# Mutations in a nanobody against a fibronectin type-III domain-containing protein

The target was a fibronectin type-III domain-containing protein from Caldanaerobacter subterraneus subsp. tengcongensis.

Target sequence: MTVPDEPVGFWVESIPGNDHTLLLTWSETKGAKYYEIYLVSDSTYKFIASTDKLEYYVTNLSPNTKYTFALIAVNELGPSNFVTASSTTDRGGHHHHHH

Starting nanobody, numbered sequentially along the chain: QVQLVESGGGLVQAGGSLRLSCAVSGRTFNLGRVGWFRQAPGKEREFVAGILWLIGRTYVADSAKGRFTISRDNAKNSVYLQMDSLKPEDTALYYCAAAVPKSSTSTSGSDYEYYWGQGTQVTVSS

Here is the predicted structure of the unmutated complex.
Amino acid sequence: MTVPDEPVGFWVESIPGNDHTLLLTWSETKGAKYYEIYLVSDSTYKFIASTDKLEYYVTNLSPNTKYTFALIAVNELGPSNFVTASSTTDRGGHHHHHH
Amino acid sequence: QVQLVESGGGLVQAGGSLRLSCAVSGRTFNLGRVGWFRQAPGKEREFVAGILWLIGRTYVADSAKGRFTISRDNAKNSVYLQMDSLKPEDTALYYCAAAVPKSSTSTSGSDYEYYWGQGTQVTVSS
Repeated sequence: MTVPDEPVGFWVESIPGNDHTLLLTWSETKGAKYYEIYLVSDSTYKFIASTDKLEYYVTNLSPNTKYTFALIAVNELGPSNFVTASSTTDRGGHHHHHH
Repeated sequence: QVQLVESGGGLVQAGGSLRLSCAVSGRTFNLGRVGWFRQAPGKEREFVAGILWLIGRTYVADSAKGRFTISRDNAKNSVYLQMDSLKPEDTALYYCAAAVPKSSTSTSGSDYEYYWGQGTQVTVSS
């Protein structure tokens, strides 16, 4: 048994009409029991969540802002290598194309 | 292109503690993984503990769980192994190792180049 393979298919998507949330999705990873999600900022990595699902909604983000996340798969032996993905939250504000 | 220097080994009584240090120098901006291995006389080298360098996620071999803790100091490019509740069977030459990605992206373990220190002796007497 080895640590999991690194995750594949890792995508971050904006949600039209929701300027404070991004959706993270990825493919099932061989050897994984669960996944850990990190926010990447200025060469630092902040733990966001663990999940055994293949998706996660990150909330409480700023509008029209680019965010980068790191994803690892984890099993009893330890973590996989990580992968990253980025996206930009939807525009907020007063332009009357939302509400 | 990565150099590793271990220190902190020595002689200690069973039940005692030691703290090993590993200073990593050279091209250290993308180290991948850094960790500790050990080799006792007549035995194969075995993994002890490791850390994913950039995110700081640690992992420890079953034989060391609950007794050994790995940590890092990014400012000093250093990795530490705190060894508690030492047993005579922990006697070994302890090596620090770095797995550096062959490219600048995250890859599988087969895409790493490995660098090793010279080792520091840990001897646990009963």

All structures and binding effects described here were predicted by computer, not measured in a laboratory.

## Step 1: Pro57, Asp59, Ile107

The nanobody received proline in place of Arg57, aspartate in place of Tyr59 and isoleucine in place of Thr107. In CDR2, Arg57 had bonded to target Tyr34 and Glu36, and Tyr59 had covered target Gly78 and Pro79. In CDR3, Thr107's backbone had hydrogen-bonded to target Glu6.

Predicted binding was weaker, with no reliable pose, so the starting design remained the reference. Losing the salt bridge to Glu36 and the aromatic cover probably contributed.

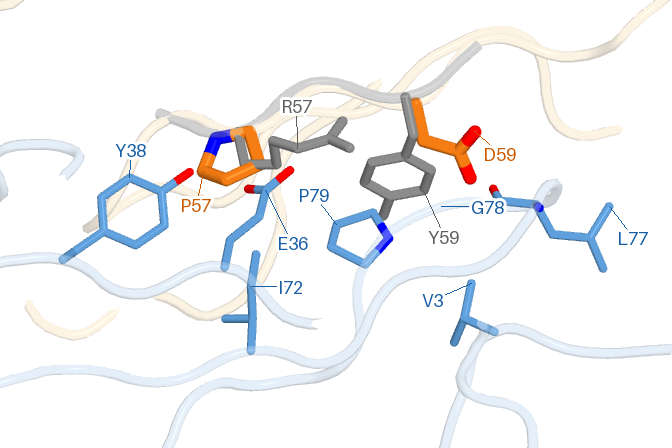
Proline in place of Arg57 and aspartate in place of Tyr59, overlaid on the earlier pose near target Glu36 and Pro79 (old side chains gray, new orange, target blue). Throughout, dashed lines are the polar contacts of just the one model drawn; the description keeps to bonds found in a majority of the models.

## Step 2: Met54, Met59, Arg112

This step put methionine in place of both Leu54 and Tyr59, and arginine in place of Tyr112. Leu54 had rested against target Tyr45 and Phe82, Tyr59 against the target's Pro79 loop, and Tyr112 had hydrogen-bonded to target Asn81.

The predicted effect was negative, and the reference stood. No convincing complex emerged, but flexible chains may have been poor substitutes for flat rings.

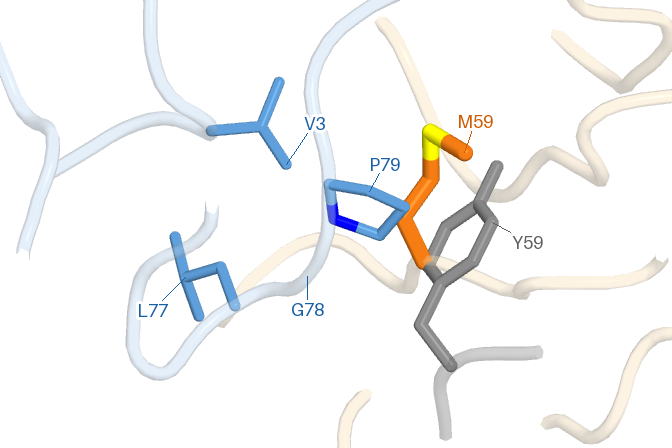
Methionine in place of Tyr59, near target Gly78 and Pro79.

## Step 3: Thr54, Val55, Glu108

The mutations were threonine in place of Leu54, valine in place of Ile55 and glutamate in place of Ser108. Leu54 and Ile55 had shared target Tyr45 and Phe82, with Ile55 also reaching Tyr38. Ser108 had grazed target Glu6.

The variant was expected to be a weaker binder and was dropped. Its placement was uncertain; reduced hydrophobic cover or repulsion from Glu6 could have been responsible.

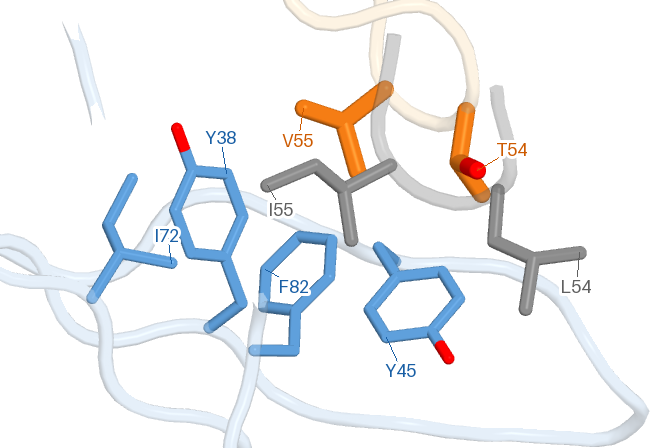
Valine in place of Ile55 and threonine in place of Leu54, near target Tyr38, Tyr45 and Phe82.

## Step 4: Ala54, Arg106, His109

Alanine in place of Leu54 came with arginine in place of Ser106 and histidine in place of Gly109. Leu54 had contacted target Tyr45 and Phe82, while the CDR3 pair had only skimmed the area around target Asn81.

Predicted affinity was higher, and this design became the reference. In a shifted pose, Ala54 still met Tyr45, His109 lay against target Glu6, and Arg106 brushed target Phe10, Trp11 and Thr84. Binder Leu52 gained target Ile72 and Phe82, although Arg57 and Tyr112 lost hydrogen bonds. A smaller residue 54 may have let CDR2 settle differently, but this step did not separate the mutations.

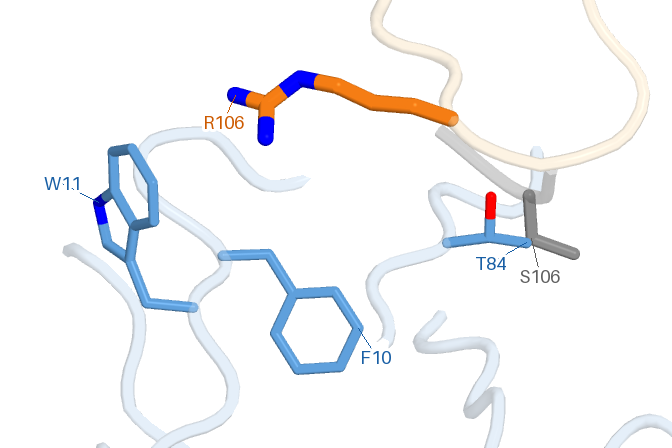
Arginine in place of Ser106, near target Phe10, Trp11 and Thr84, with the old binder overlaid on the new pose.

## Step 5: Pro52, Glu57, Gly108

Next came proline in place of Leu52, glutamate in place of Arg57 and glycine in place of Ser108. Leu52 had nestled among target Ile72, Pro79 and Phe82, Arg57 had paired with target Glu36, and Ser108 had grazed target Val83.

The combination was computed to be highly unfavorable and was discarded. No dependable pose resulted. Glutamate would presumably have repelled Glu36, and proline may have distorted CDR2.

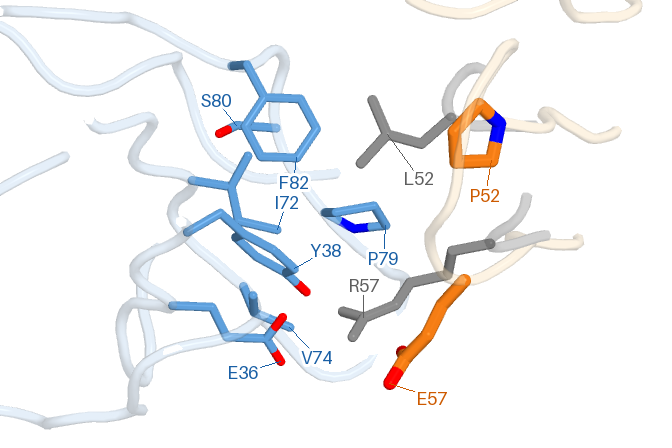
Proline in place of Leu52 and glutamate in place of Arg57, overlaid on the earlier pose near target Glu36, Ile72 and Pro79.

## Step 6: Tyr30, Asn104, Arg109

This variant carried tyrosine in place of Asn30, asparagine in place of Ser104 and arginine in place of His109. Asn30, in CDR1, had lacked a steady partner, Ser104 had skimmed target Thr84, and His109 had leaned on target Glu6.

Predicted binding was much weaker, leaving the reference unchanged. The complex was poorly defined, and such modest former contacts did not explain the loss.

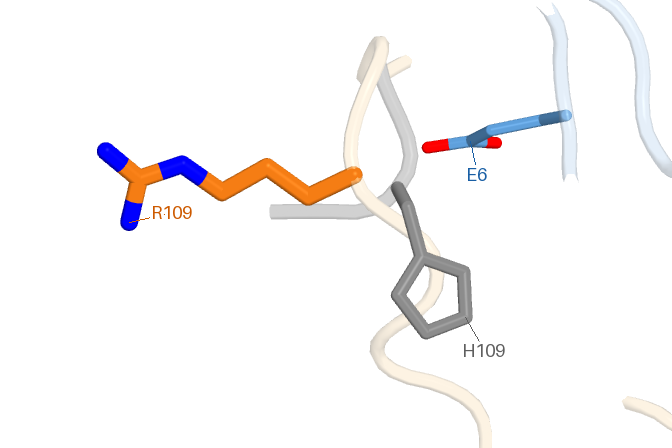
Arginine in place of His109, near target Glu6.

## Step 7: Tyr55, Glu105, Asn109

The step introduced tyrosine in place of Ile55, glutamate in place of Thr105 and asparagine in place of His109. Ile55 had contacted target Tyr38 and Phe82, Thr105's backbone had bonded to target Thr84, and His109 had touched target Glu6.

Predicted affinity was far lower, and the mutations were abandoned. The nanobody found no clear position, perhaps because tyrosine crowded the target's aromatic rings.

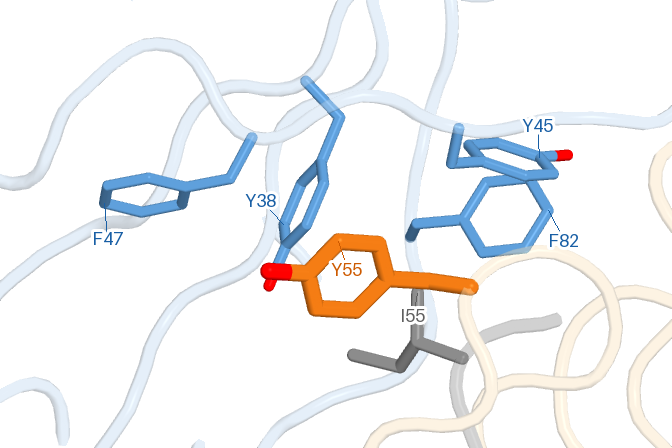
Tyrosine in place of Ile55, near target Tyr38, Tyr45 and Phe82.

## Step 8: Tyr33, Phe59, Gln114

Tyrosine in place of Arg33 accompanied phenylalanine in place of Tyr59 and glutamine in place of Tyr114. Arg33 and Tyr114 had both hydrogen-bonded to target Asn81, and Arg33 also to target Pro79's backbone. Tyr59 had covered target Val3, Gly78 and Pro79.

The predicted effect was strongly negative, so the reference was kept. No trustworthy pose appeared. Since phenylalanine preserved the ring at 59, disrupted bonding around Asn81 seemed the likelier cause.

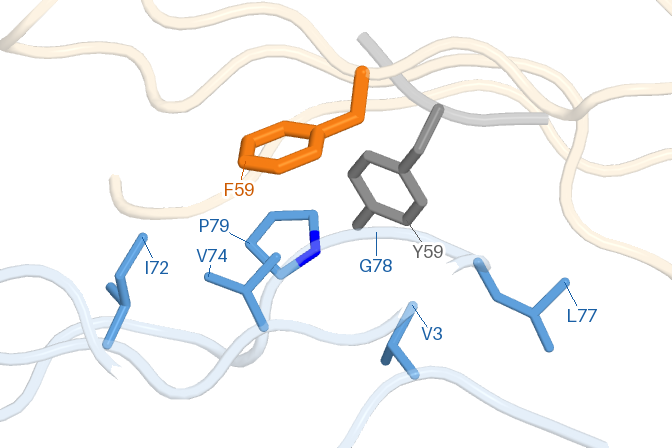
Phenylalanine in place of Tyr59, near target Val3, Gly78 and Pro79.

## Step 9: Asp30, Arg52, Ser105

The mutations were aspartate in place of Asn30, arginine in place of Leu52 and serine in place of Thr105. Asn30 had been unengaged, Leu52 had occupied the target's Ile72, Pro79 and Phe82 patch, and Thr105 had bonded to target Thr84 through its backbone.

Expected to be a much weaker binder, the variant was set aside. Its pose was unresolved, but burying a charge on that nonpolar patch would probably have been costly.

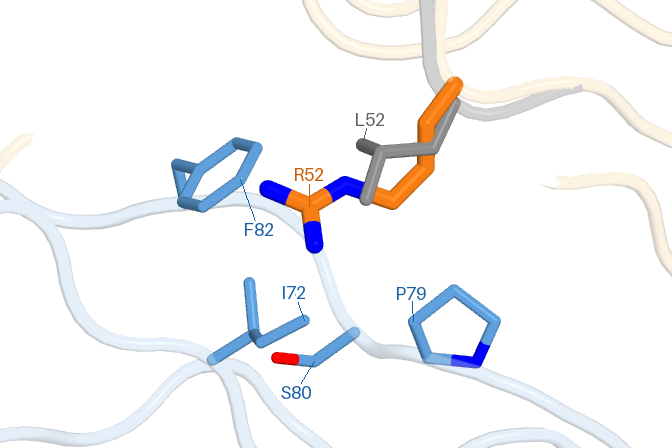
Arginine in place of Leu52, overlaid on the earlier pose near target Ile72, Pro79 and Phe82.

## Step 10: Ile52, Leu106, Asn107

Here the nanobody took isoleucine in place of Leu52, leucine in place of Arg106 and asparagine in place of Thr107. Leu52 had filled the same nonpolar patch, while the other two had lightly touched target Thr84 and nearby residues.

Predicted binding was far weaker, and the reference held. No credible complex formed. Isoleucine branches closer to the backbone than leucine, so shape may have mattered, though the CDR3 mutations could also have contributed.

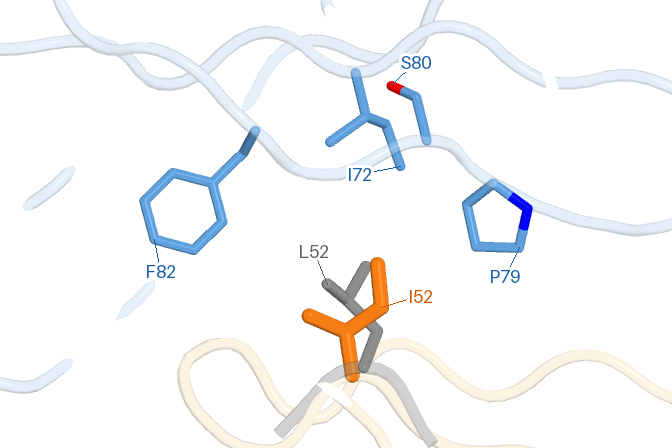
Isoleucine in place of Leu52, near target Ile72, Pro79 and Phe82.

## Step 11: Asn31

The sole mutation was asparagine in place of Leu31, a CDR1 residue with no consistent target contact.

Predicted affinity was much higher, making this the new reference. The pose shifted, and Asn31 lay against target Asn81 and Phe82, bonding to Asn81 through its own backbone and to the backbone of Phe82. Binder Asn30 gained a hydrogen bond to target Tyr45 and Arg57 regained its bond to target Tyr34, while Leu52 left Phe82. The small amide probably anchored CDR1 by satisfying backbone groups that leucine's side chain could not.

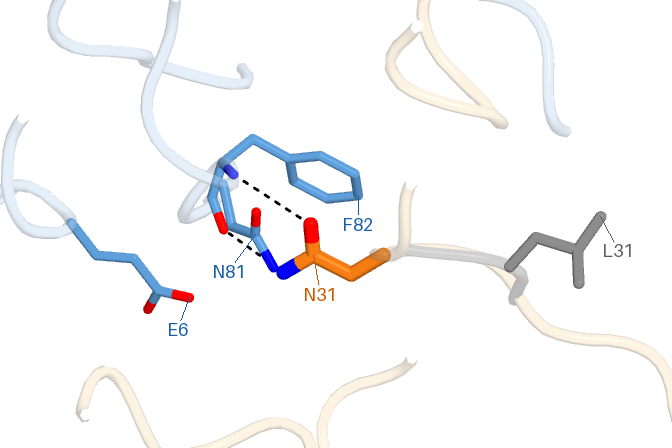
Asparagine in place of Leu31, near target Asn81 and Phe82, with the old binder overlaid on the new pose.

## Step 12: Lys57, Ser101, Glu112

This step combined lysine in place of Arg57, serine in place of Pro101 and glutamate in place of Tyr112. Arg57 had engaged target Tyr34, Glu36 and Pro79; the CDR3 pair had only grazed target Asn81.

The set was computed to be favorable and became the reference. Lys57 kept the salt bridge and added target Val74, but lacked the Tyr34 bond. Ser101 hydrogen-bonded to target Glu6 and Asn81, and Glu112 to Asn81, despite lying near the like-charged Glu6. These new bonds plausibly outweighed the backbone-mediated ones lost between Asn31 and Asn81 and between binder Arg33 and Pro79.

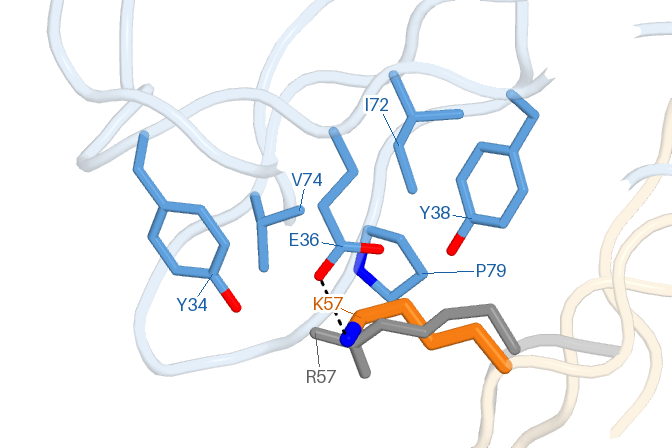
Lysine in place of Arg57, near target Tyr34, Glu36, Val74 and Pro79.

## Step 13: Met32, Arg57, Gly109

The variant had methionine in place of Gly32, arginine in place of Lys57 and glycine in place of His109. Gly32 had skimmed target Asn81, Lys57 had paired with target Glu36, and His109 had touched target Val3 and bonded to its backbone.

Predicted binding was essentially unchanged, and the reference stayed. Arg57 retained the salt bridge and recovered target Tyr34, Met32 remained marginal, and Gly109 lost contact. Either positive residue apparently served at 57.

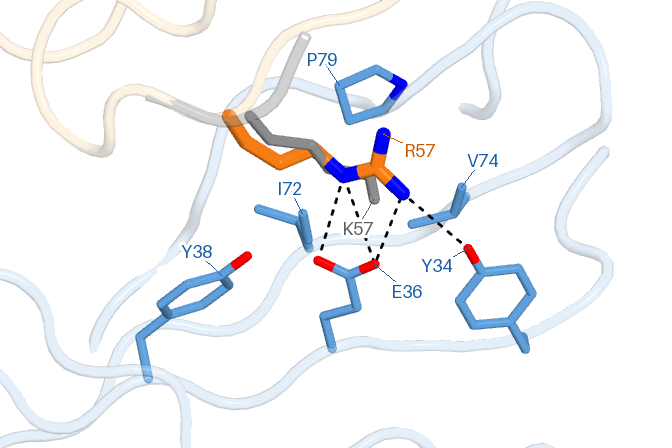
Arginine in place of Lys57, near target Tyr34 and Glu36.

## Step 14: Arg104, Tyr107, Phe109

Arginine in place of Ser104 was joined by tyrosine in place of Thr107 and phenylalanine in place of His109. Of the old residues, only His109 had a steady partner, target Val3.

The predicted effect was neutral, and nothing was carried forward. Arg104 and Tyr107 stayed unengaged, Phe109 met target Val8, and binder Ser110 reached target Glu6. This stretch of CDR3 seemed peripheral in this pose.

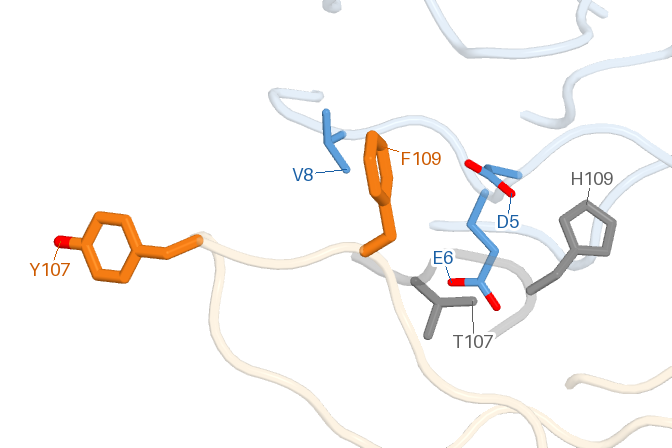
Phenylalanine in place of His109 and tyrosine in place of Thr107, with target Glu6 and Val8 and the old binder overlaid on the new pose.

## Step 15: Leu54

This step tested leucine in place of Ala54, which had rested on target Tyr45.

Predicted affinity was lower, so alanine was retained. Leucine also touched Tyr45, but binder Asn30 lost its hydrogen bond to that residue. The extra bulk probably disturbed the arrangement without adding a partner.

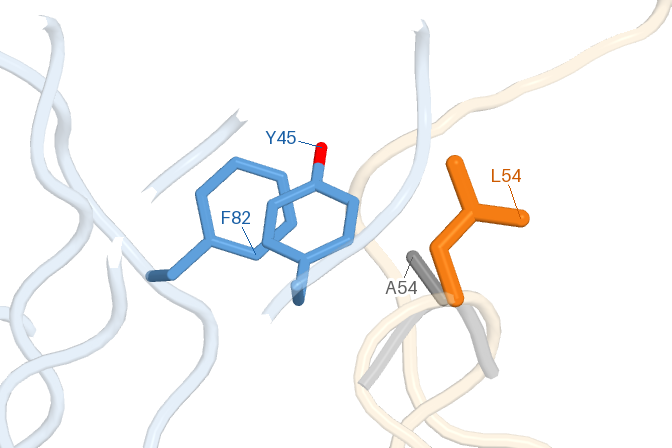
Leucine in place of Ala54, near target Tyr45 and Phe82.

## Step 16: Ser112

The mutation was serine in place of Glu112, which had hydrogen-bonded to target Asn81 close to target Glu6.

The change was computed to be very unfavorable and was not kept. Serine scarcely reached Asn81, suggesting that the bond was worth more than relief from charge repulsion.

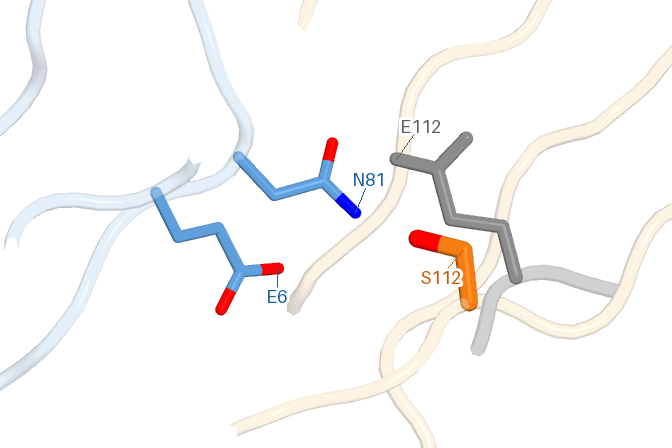
Serine in place of Glu112, near target Glu6 and Asn81.

## The resulting design

The best design came from step 12 and carried the mutations of steps 4, 11 and 12. It had a confidently modelled interface and was expected to be a much stronger binder than the starting nanobody.

Final sequence: QVQLVESGGGLVQAGGSLRLSCAVSGRTFNNGRVGWFRQAPGKEREFVAGILWAIGKTYVADSAKGRFTISRDNAKNSVYLQMDSLKPEDTALYYCAAAVSKSSTRTSHSDEEYYWGQGTQVTVSS

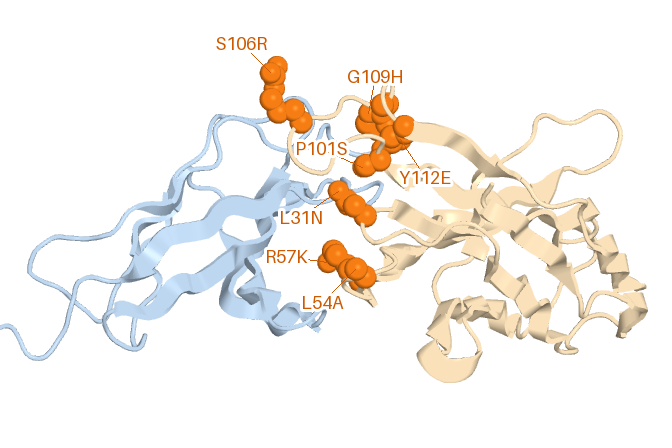
The whole final complex, target pale blue and binder pale orange, with side chains that differ from the start as orange spheres.

## What the predictions favored

The predictions favored polar partners around target Asn81 and Phe82: asparagine at binder position 31 and glutamate rather than short serine at 112, supported by Arg33 and Ser101. Beside target Tyr45, they preferred alanine to leucine at 54, apparently leaving room for Asn30's hydrogen bond.

On evidence from combined mutations only, they also favored lysine or arginine at 57 opposite target Glu36, and hydrophobic cover from Leu52 on target Ile72 and Pro79, Ile55 on the target's aromatic patch, and Tyr59 on target Gly78 and Pro79. Binder positions 104, 107 and 109 tolerated change in the final pose. The changes to avoid appeared to be charge or altered shape at 52, added bulk at 54 or 55, loss of positive charge at 57, and loss of hydrogen bonds to target Asn81.